Designing a nanobody against a PRC-barrel domain-containing protein

How do you bind a surface where arginines sit beside acidic residues, with an exposed phenylalanine and a histidine among them? A binder has to cover the nonpolar parts while giving charged and polar groups something in exchange for the water they lose. That is the problem posed by this site on a PRC-barrel domain-containing protein from Alphaproteobacteria. Every structure and binding effect described here is computed, not measured.

Target sequence: MTDVMAKPHQLIASDRVEGTAVRRPNGDRIGHIERLMIDKVTGKVSYAILSFGGFLGMGTNLLPLPWARLTYNTRFEAYQLDIDDEELRHAPSFRADKDFDWGDRSQEAELHRYYGIPPYWGGF

Starting nanobody (VHH): QVQLQESGGGLVQAGGSLRLSCAVSGIIFSRYDMYWYRQAPGKQRELVAIIRTSGSTLYADSAKGRFTISRDNTKNTVYLQMDNLKPEDTAVYYCNAEDIYNEYWGQGTQVTVSS

This is the structural model for those sequences.
């Protein structure tokens, strides 16, 4: 067992995740994390809600991202998402009001299919 | 109208130094994080350095140890001190200002490092 005299921690407060930039690997800004969707039983983060762009002066589209699509870049203190413009443009999104139906598992399944991330539910 | 104007680029021999400046108007400068990006011919643009409103700084691996970003809120100006320059640092350098919703770009300044 290796002794560790001091360790930086890997934790971030949930309210600090909100507002954190999301960037492409080259550092270009995509948007920011608006909020997290946390499984209320397990405590695991299922999705980050990415605030991206705006249309006609409305400000924001919200994109649910499976958490597995993000990595943290410590050099830029930002989350990194490797996504091209076509993938981003066609991603399932919703407006800033509460229109996404989290009770509809088929919509979540479509999201996981789009991103190629296995569902966190249903598997034994 | 928001304006970001870079200056200080030019031709320098490898091992030399340059100091870039970016003068900013049309925003409340002290409320914006400031960024330097660069784009070499035929390459994708890359983020080089960040200075936050707090004054804290972050650097890409390619810049760490050689470049220093700083800001002067009384002059609405961000700087990039570039030391020990290498030919691979040859690029157009762009100044960028961001808050949570807005992003503004300068026109860029050419830096050319000769061997």
């Amino acid at each position: 067992m290796t002794d560790v005299m001091a360790k930086p921690h890997q934790l971030i407060a949930s309210d600090r995740v909100e507002g954190t930039a999301v960037r492409r690997p080259n550092g270009d800004r995509i948007g920011h994390i608006e909020r997290l969707m946390i499984d209320k039983v397990t405590g695991k983060v299922s999705y980050a809600i990415l605030s991206f762009g705006g249309f006609l002066g409305m400000g924001t589209n919200l994109l649910p991202l499976p958490w597995a699509r993000l990595t943290y870049n410590t050099r830029f203190e930002a989350y990194q998402l490797d996504i091209d413009d076509e993938e981003l443009r066609h991603a399932p999104s919703f407006r800033a009001d509460k229109d996404f139906d989290w009770g509809d598992r088929s919509q979540e399944a479509e999201l996981h299919r789009y991103y190629g991330i296995p569902p966190y539910w249903g598997g034994f | 109208q928001v304006q970001l104007q870079e200056s200080g680029g030019g031709l320098v021999q490898a091992g030399g130094s340059l100091r870039l400046s970016c003068a900013v108007s049309g925003i409340i400068f002290s409320r914006y994080d400031m960024y330097w990006y660069r784009q070499a011919p035929g390459k994708q643009r890359e983020l080089v350095a960040i200075i936050r409103t707090s004054g804290s700084t972050l650097y890409a691996d390619s810049a760490k140890g050689r470049f220093t970003i700083s800001r002067d809120n009384t002059k609405n100006t961000v700087y990039l001190q570039m030391d020990n320059l290498k030919p691979e640092d040859t690029a157009v350098y762009y100044c960028n200002a961001e808050d949570i919703y807005n992003e503004y770009w300068g026109q860029g300044t050419q830096v050319t490092v000769s061997s």

Numbering is sequential along each chain, not by an antibody scheme. In the starting model, nanobody framework residues Y37, Q44, R45 and L47 meet the target's N26 to D28 loop. CDR2 and framework D61 face the target's R75, F76 and E77, CDR1 touches R23, and CDR3 lies along R23, R29 and H32. Each mutant is made from and compared with the working design, meaning the best one so far.

1. With L58->E in CDR2 and D99->N and I100->V in CDR3, the modelled interface deteriorates sharply. Beforehand, L58 rests against target F76 and E77, D99 grazes R29, and I100 contacts G19 and H32 while its backbone hydrogen-bonds to R29. The mutant cannot be placed reliably on the target. A glutamate beside target E77 could be repelled, but the lost charge and smaller side chain in CDR3 may also matter.

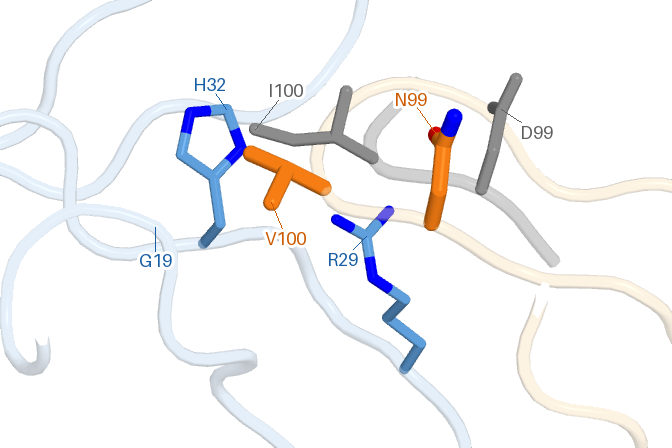
Nanobody I100->V and D99->N near target G19, R29 and H32, with old side chains gray, new ones orange and target residues blue. Each close-up shows one of several predicted models, with close polar atoms joined by dashes; the text counts only contacts that most of the models share.

2. D99->A alone is predicted to diminish binding greatly, leaving no dependable binding mode. The contacts do not explain this, since the aspartate only brushes target R29. It may help shape CDR3, or supply useful negative charge near the target's arginines.

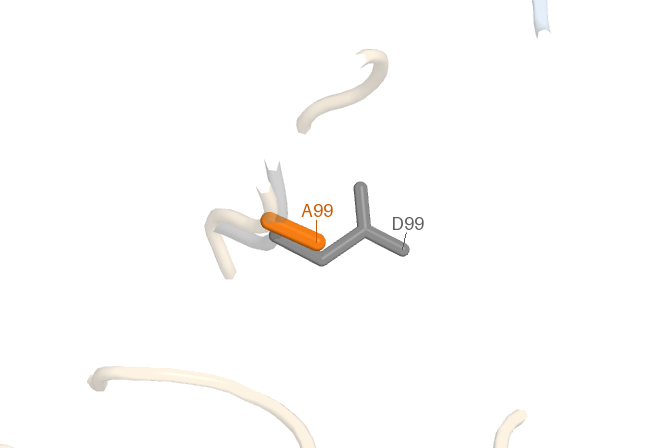
Nanobody D99->A, with no target residue close enough to draw.

3. T53->S in CDR2 leaves predicted binding about the same, and the mutation is not kept. Neither side chain touches the target consistently, so threonine's extra methyl group appears to matter little.

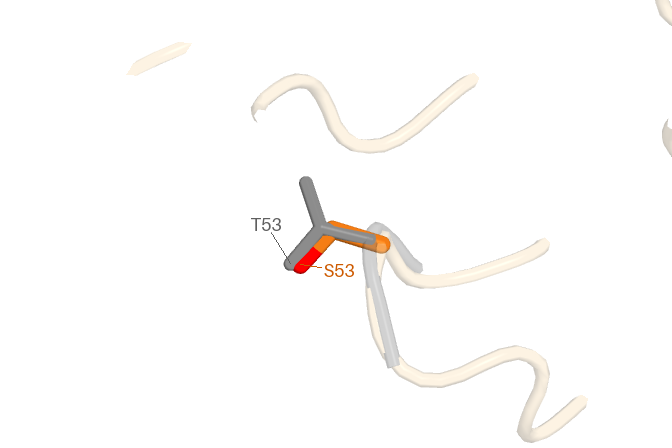
Nanobody T53->S, with no target residue within drawing range.

4. Combining R52->H in CDR2 with E98->D and I100->A in CDR3 makes the modelled interface deteriorate severely. In the working design, R52 forms a salt bridge with target E77 and a hydrogen bond to the F76 backbone, E98 pairs with target R23 and R29, and I100 covers G19 and H32. No credible complex emerges for the mutant. Every replacement is shorter, and histidine is mostly neutral, so several contacts could be suffering together.

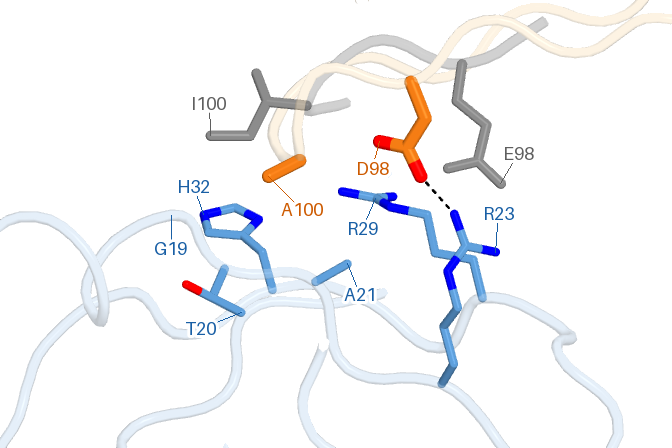
Nanobody I100->A and E98->D beside target G19, R23, R29 and H32.

5. The mutant carrying Y35->R in CDR1, L58->N and Y101->R in CDR3 shows a steep fall in predicted binding. Y35 normally lies against target R23 and hydrogen-bonds to it, L58 covers F76 and E77, and Y101 leans on H32. The new arginines may be repelled by an already arginine-rich surface, though with no trustworthy placement of the mutant, the loss of leucine is just as much a suspect.

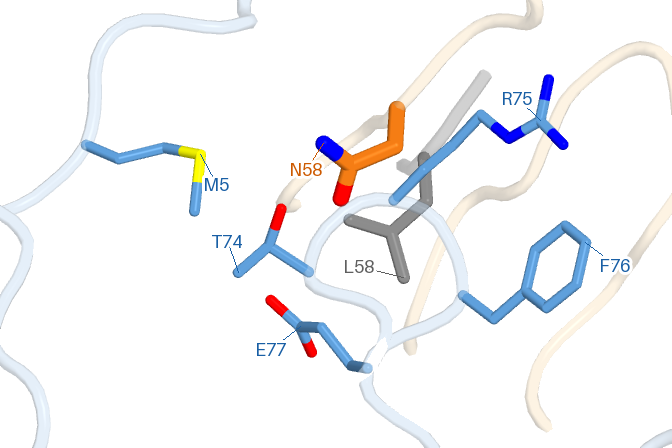
Nanobody L58->N next to target R75, F76 and E77.

6. Y35->F, E98->R and Y101->Q together are predicted to diminish binding heavily, and the nanobody finds no settled position. The mutations remove the hydroxyl that bonds to target R23 and the ring that meets H32. The likeliest problem on chemical grounds is the charge reversal at nanobody position 98, which points an arginine toward target R23 and R29, but this mutant does not isolate it.

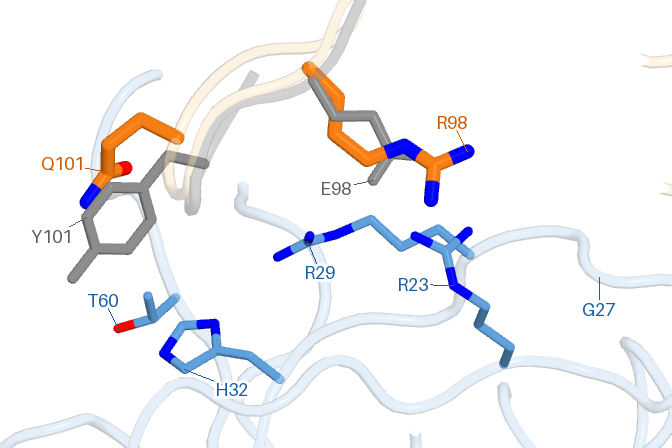
Nanobody E98->R and Y101->Q, laid onto the earlier design's pose, with target R23, R29 and H32.

7. After I50->V in CDR2, E98->R and I100->F, the modelled interface deteriorates badly, with no reliable complex to inspect. The same charge reversal appears with different companions, which strengthens the suspicion against it. Valine also offers less surface to target F76 than isoleucine does, and phenylalanine might crowd target G19 and H32.

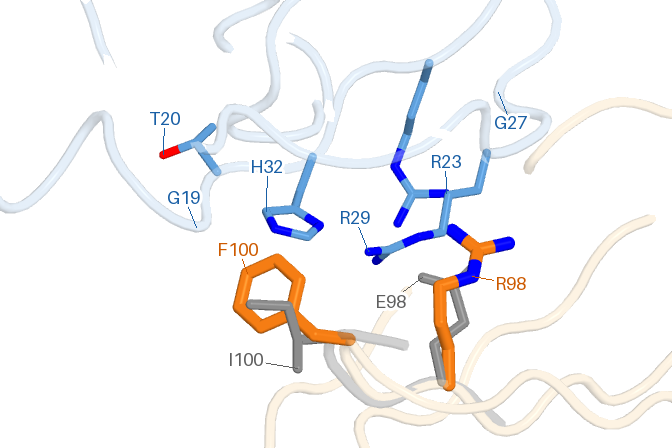
Nanobody I100->F and E98->R, overlaid on the earlier pose, near target G19, R23, R29 and H32.

8. With I28->T in CDR1, Y35->F and Y101->L, the modelled interface improves, and this becomes the working design. F35 still lies against target R23 but has no hydroxyl to bond with it, L101 only skims H32, and nanobody position 28 makes no lasting contact before or after. These thinner contacts do not account for the gain. They do suggest that neither the Y35 hydroxyl nor the Y101 ring is essential.

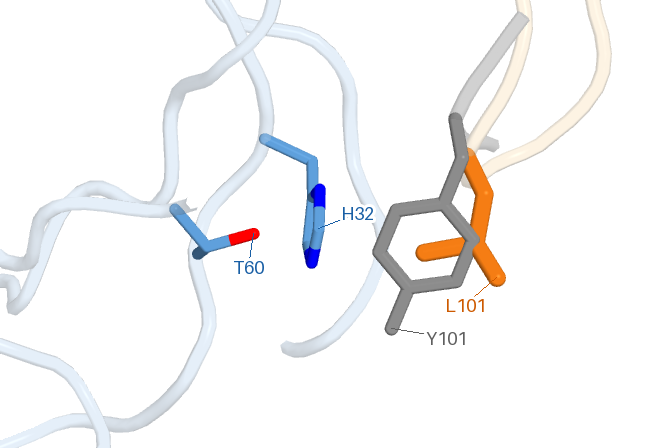
Nanobody Y101->L with target H32 and T60.

9. I50->V, R52->Y and Y59->F, all in CDR2, are predicted to diminish binding drastically. In the working design, I50 touches target F76, while R52 pairs with E77 and hydrogen-bonds to the backbone of F76 and E77. Y59 is only at the edge of target R75 and F76. The mutant has no convincing docked arrangement, plausibly because tyrosine cannot replace arginine's charge, although the other mutations may contribute.

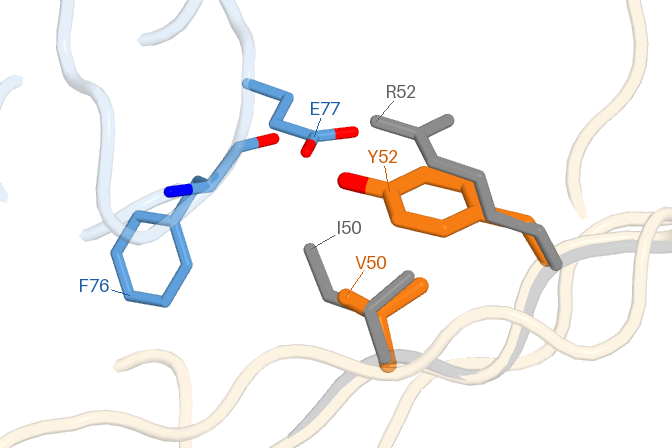
Nanobody R52->Y and I50->V, superimposed on the earlier pose, beside target F76 and E77.

10. E98->D by itself causes a large drop in predicted binding. Glutamate forms salt bridges with target R23 and R29 and lies along R29, whereas the aspartate mutant cannot be positioned with confidence. The charge is unchanged, so the extra methylene probably lets the carboxylate meet the arginines in a geometry that suits the rest of the interface.

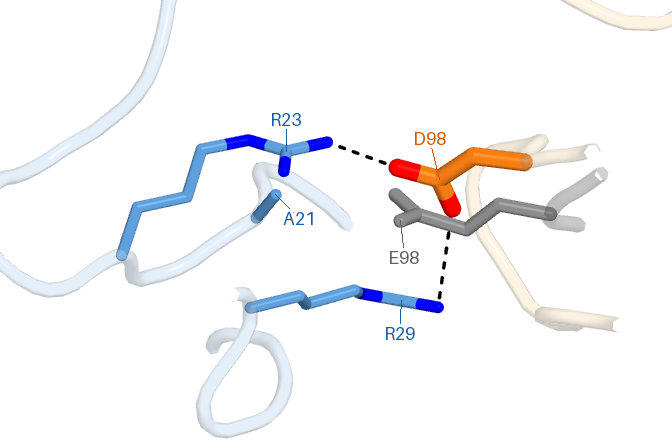
Nanobody E98->D near target A21, R23 and R29.

11. S56->R in CDR2 is predicted to boost binding, and it is carried forward. Serine has no regular partner, while arginine extends to target E77, rests against it and forms a salt bridge. As the only mutation, it earns the credit. The likely reason is that a long, positive side chain gives E77 another partner alongside nanobody R52.

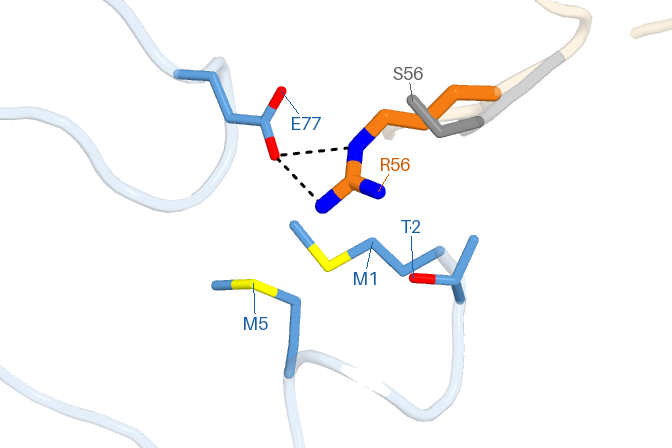
Nanobody S56->R with target E77, M1, T2 and M5.

12. When M34->Y in CDR1, F35->Y and L58->N are combined, the modelled interface deteriorates markedly. Nanobody position 34 stays out of steady contact, and Y35 regains its hydrogen bond to target R23. N58 leaves target F76 and E77 to touch R75 and bond to its backbone. Packing of nanobody R56 on E77 and of framework A60 on F76 also disappears. New hydrogen bonds apparently fail to make up for poorer coverage of this patch.

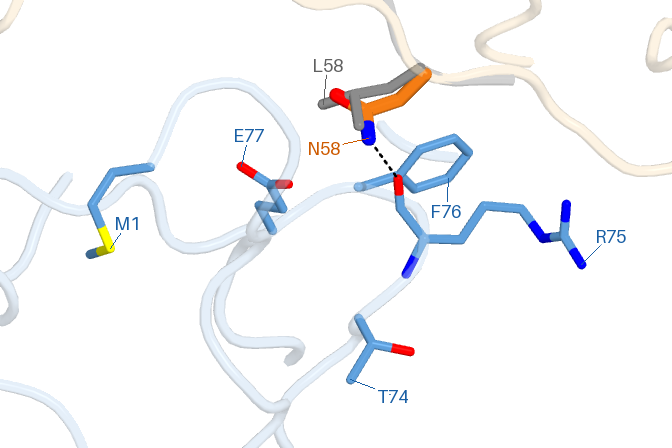
Nanobody L58->N alongside target T74, R75, F76 and E77.

13. Predicted binding diminishes sharply with Y59->M, E98->K and L101->V. Y59 has only glancing contact with target R75 and F76, while L101 in the current working design sits against target L56. No reliable complex shows what their replacements do. Lysine at nanobody position 98 would face target R23 and R29 with like charge, consistent with the arginine mutants.

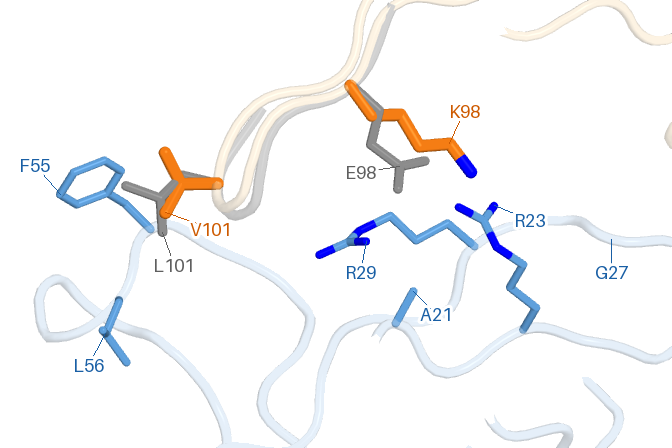
Nanobody E98->K and L101->V, placed on the earlier pose, with target R23, R29, F55 and L56.

14. M34->Y, F35->P and L101->Y together are predicted to boost binding, and all three enter the working design. Y34, like the methionine, has no steady target contact, P35 gives up the contact with target R23, and Y101 meets H32 where leucine met L56. Meanwhile, framework Y37 gains packing against target D28, and L47 against R23. Removing the ring at position 35 may let the framework settle closer, but no single mutation can be credited.

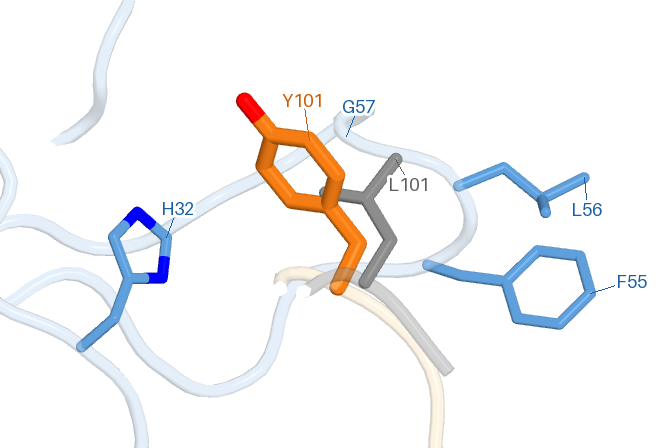
Nanobody L101->Y among target H32, F55, L56 and G57.

15. With R52->W, E98->K and I100->Y, the modelled interface deteriorates severely, and no dependable arrangement remains. Tryptophan cannot reproduce the salt bridge from R52 to target E77, and lysine reverses the charge facing target R23 and R29. Tyrosine might also disturb the fit of I100, which touches target H32 and uses its backbone to bond to R29 and H32.

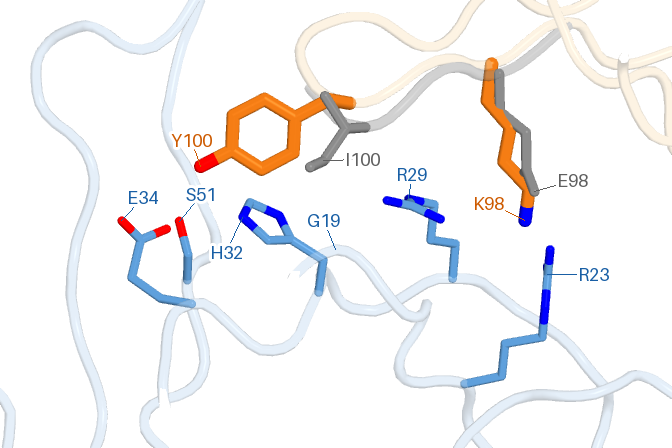
Nanobody I100->Y and E98->K, laid onto the earlier pose, near target G19, R23, R29 and H32.

16. Y59->W makes no appreciable difference to predicted binding, so tyrosine stays. Either ring only brushes target R75 and F76, which suggests that the extra aromatic surface goes unused.

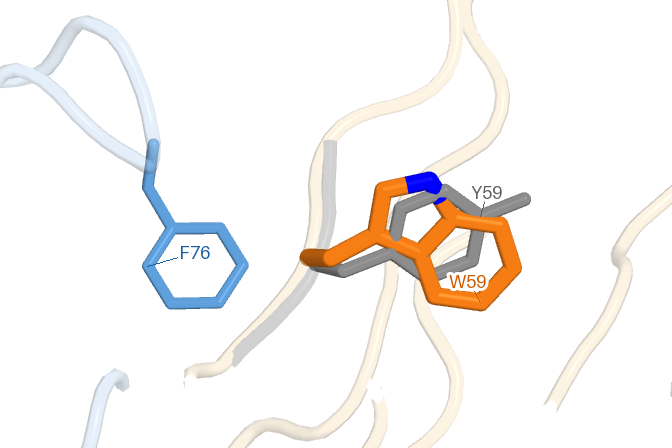
Nanobody Y59->W beside target F76.

17. The combination of I50->M, L58->M and E98->D is predicted to diminish binding greatly. M50 merely grazes target R23 and F76, where isoleucine packed against F76, and M58 touches R75 and F76 instead of F76 and E77. Nanobody Y59 gains a backbone hydrogen bond to target R75, but framework packing is lost from Y37 to D28, L47 to R23 and A60 to F76. D98 keeps the salt bridges to target R23 and R29. Aspartate can therefore reach, perhaps at a cost to the surrounding fit, though the methionines could also be responsible.

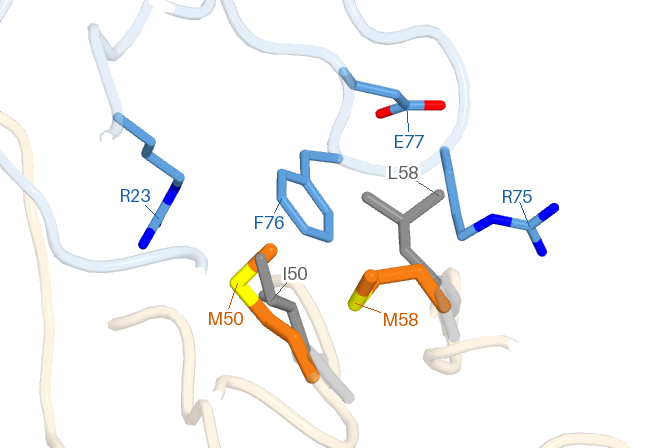
Nanobody L58->M and I50->M with target R23, R75, F76 and E77.

18. After R31->S in CDR1, the modelled interface is essentially unchanged, and the mutation is not adopted. Neither residue engages the target steadily, so this charge seems to have little influence.

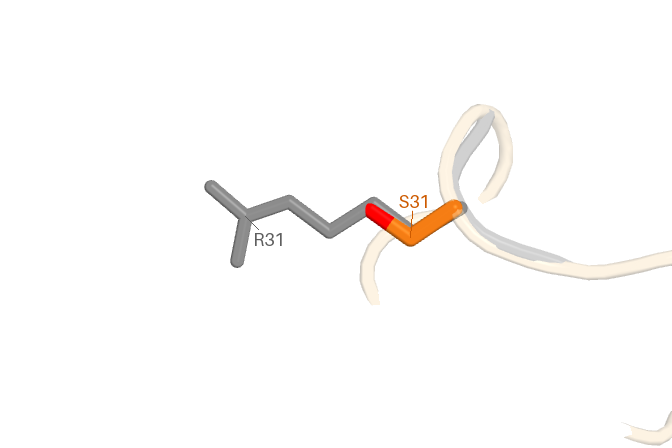
Nanobody R31->S, with no target residue near enough to show.

The best design overall is the working design from mutant 14. It differs from the start by I28->T, M34->Y, Y35->P and S56->R, with Y101 restored. Its interface is modelled with confidence, and its predicted binding is far better than that of the starting nanobody.

Final sequence: QVQLQESGGGLVQAGGSLRLSCAVSGITFSRYDYPWYRQAPGKQRELVAIIRTSGRTLYADSAKGRFTISRDNTKNTVYLQMDNLKPEDTAVYYCNAEDIYNEYWGQGTQVTVSS

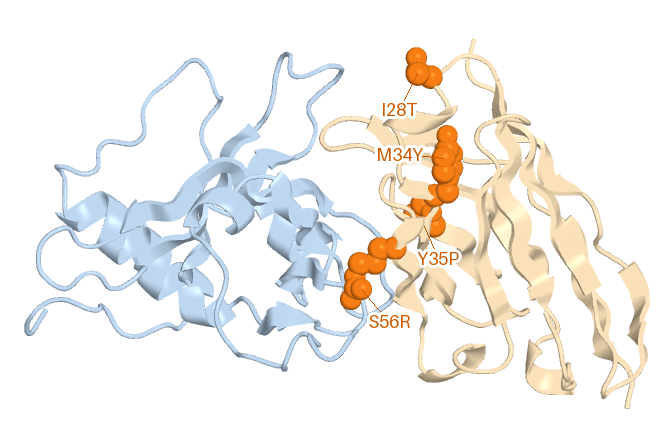
The whole final complex, with the target pale blue, the nanobody pale orange and side chains that differ from the start as orange spheres.

So what does this target want? The predictions favor charges matched to each local patch: glutamate at nanobody position 98 for target R23 and R29, and arginines at 52 and 56 for target E77. They also favor keeping nanobody D99 despite its slight contact. Around target F76, they favor the aliphatic set of L47, I50, L58 and A60, although the evidence for I50 and L58 comes from combined mutations. Nanobody I100 and Y101 cover target H32, with leucine tolerated at 101. Framework Y37, Q44, R45 and L47 hold the target's N26 to D28 loop and D61 pairs with R75, but none of these is tested by mutation.

Nanobody position 35 needs neither a hydroxyl nor an aromatic ring in the final context, and the single mutations at 31, 53 and 59 are neutral. The predictions argue against shortening E98 or reversing its charge, removing the acid at 99, replacing R52, or putting a polar side chain at 58.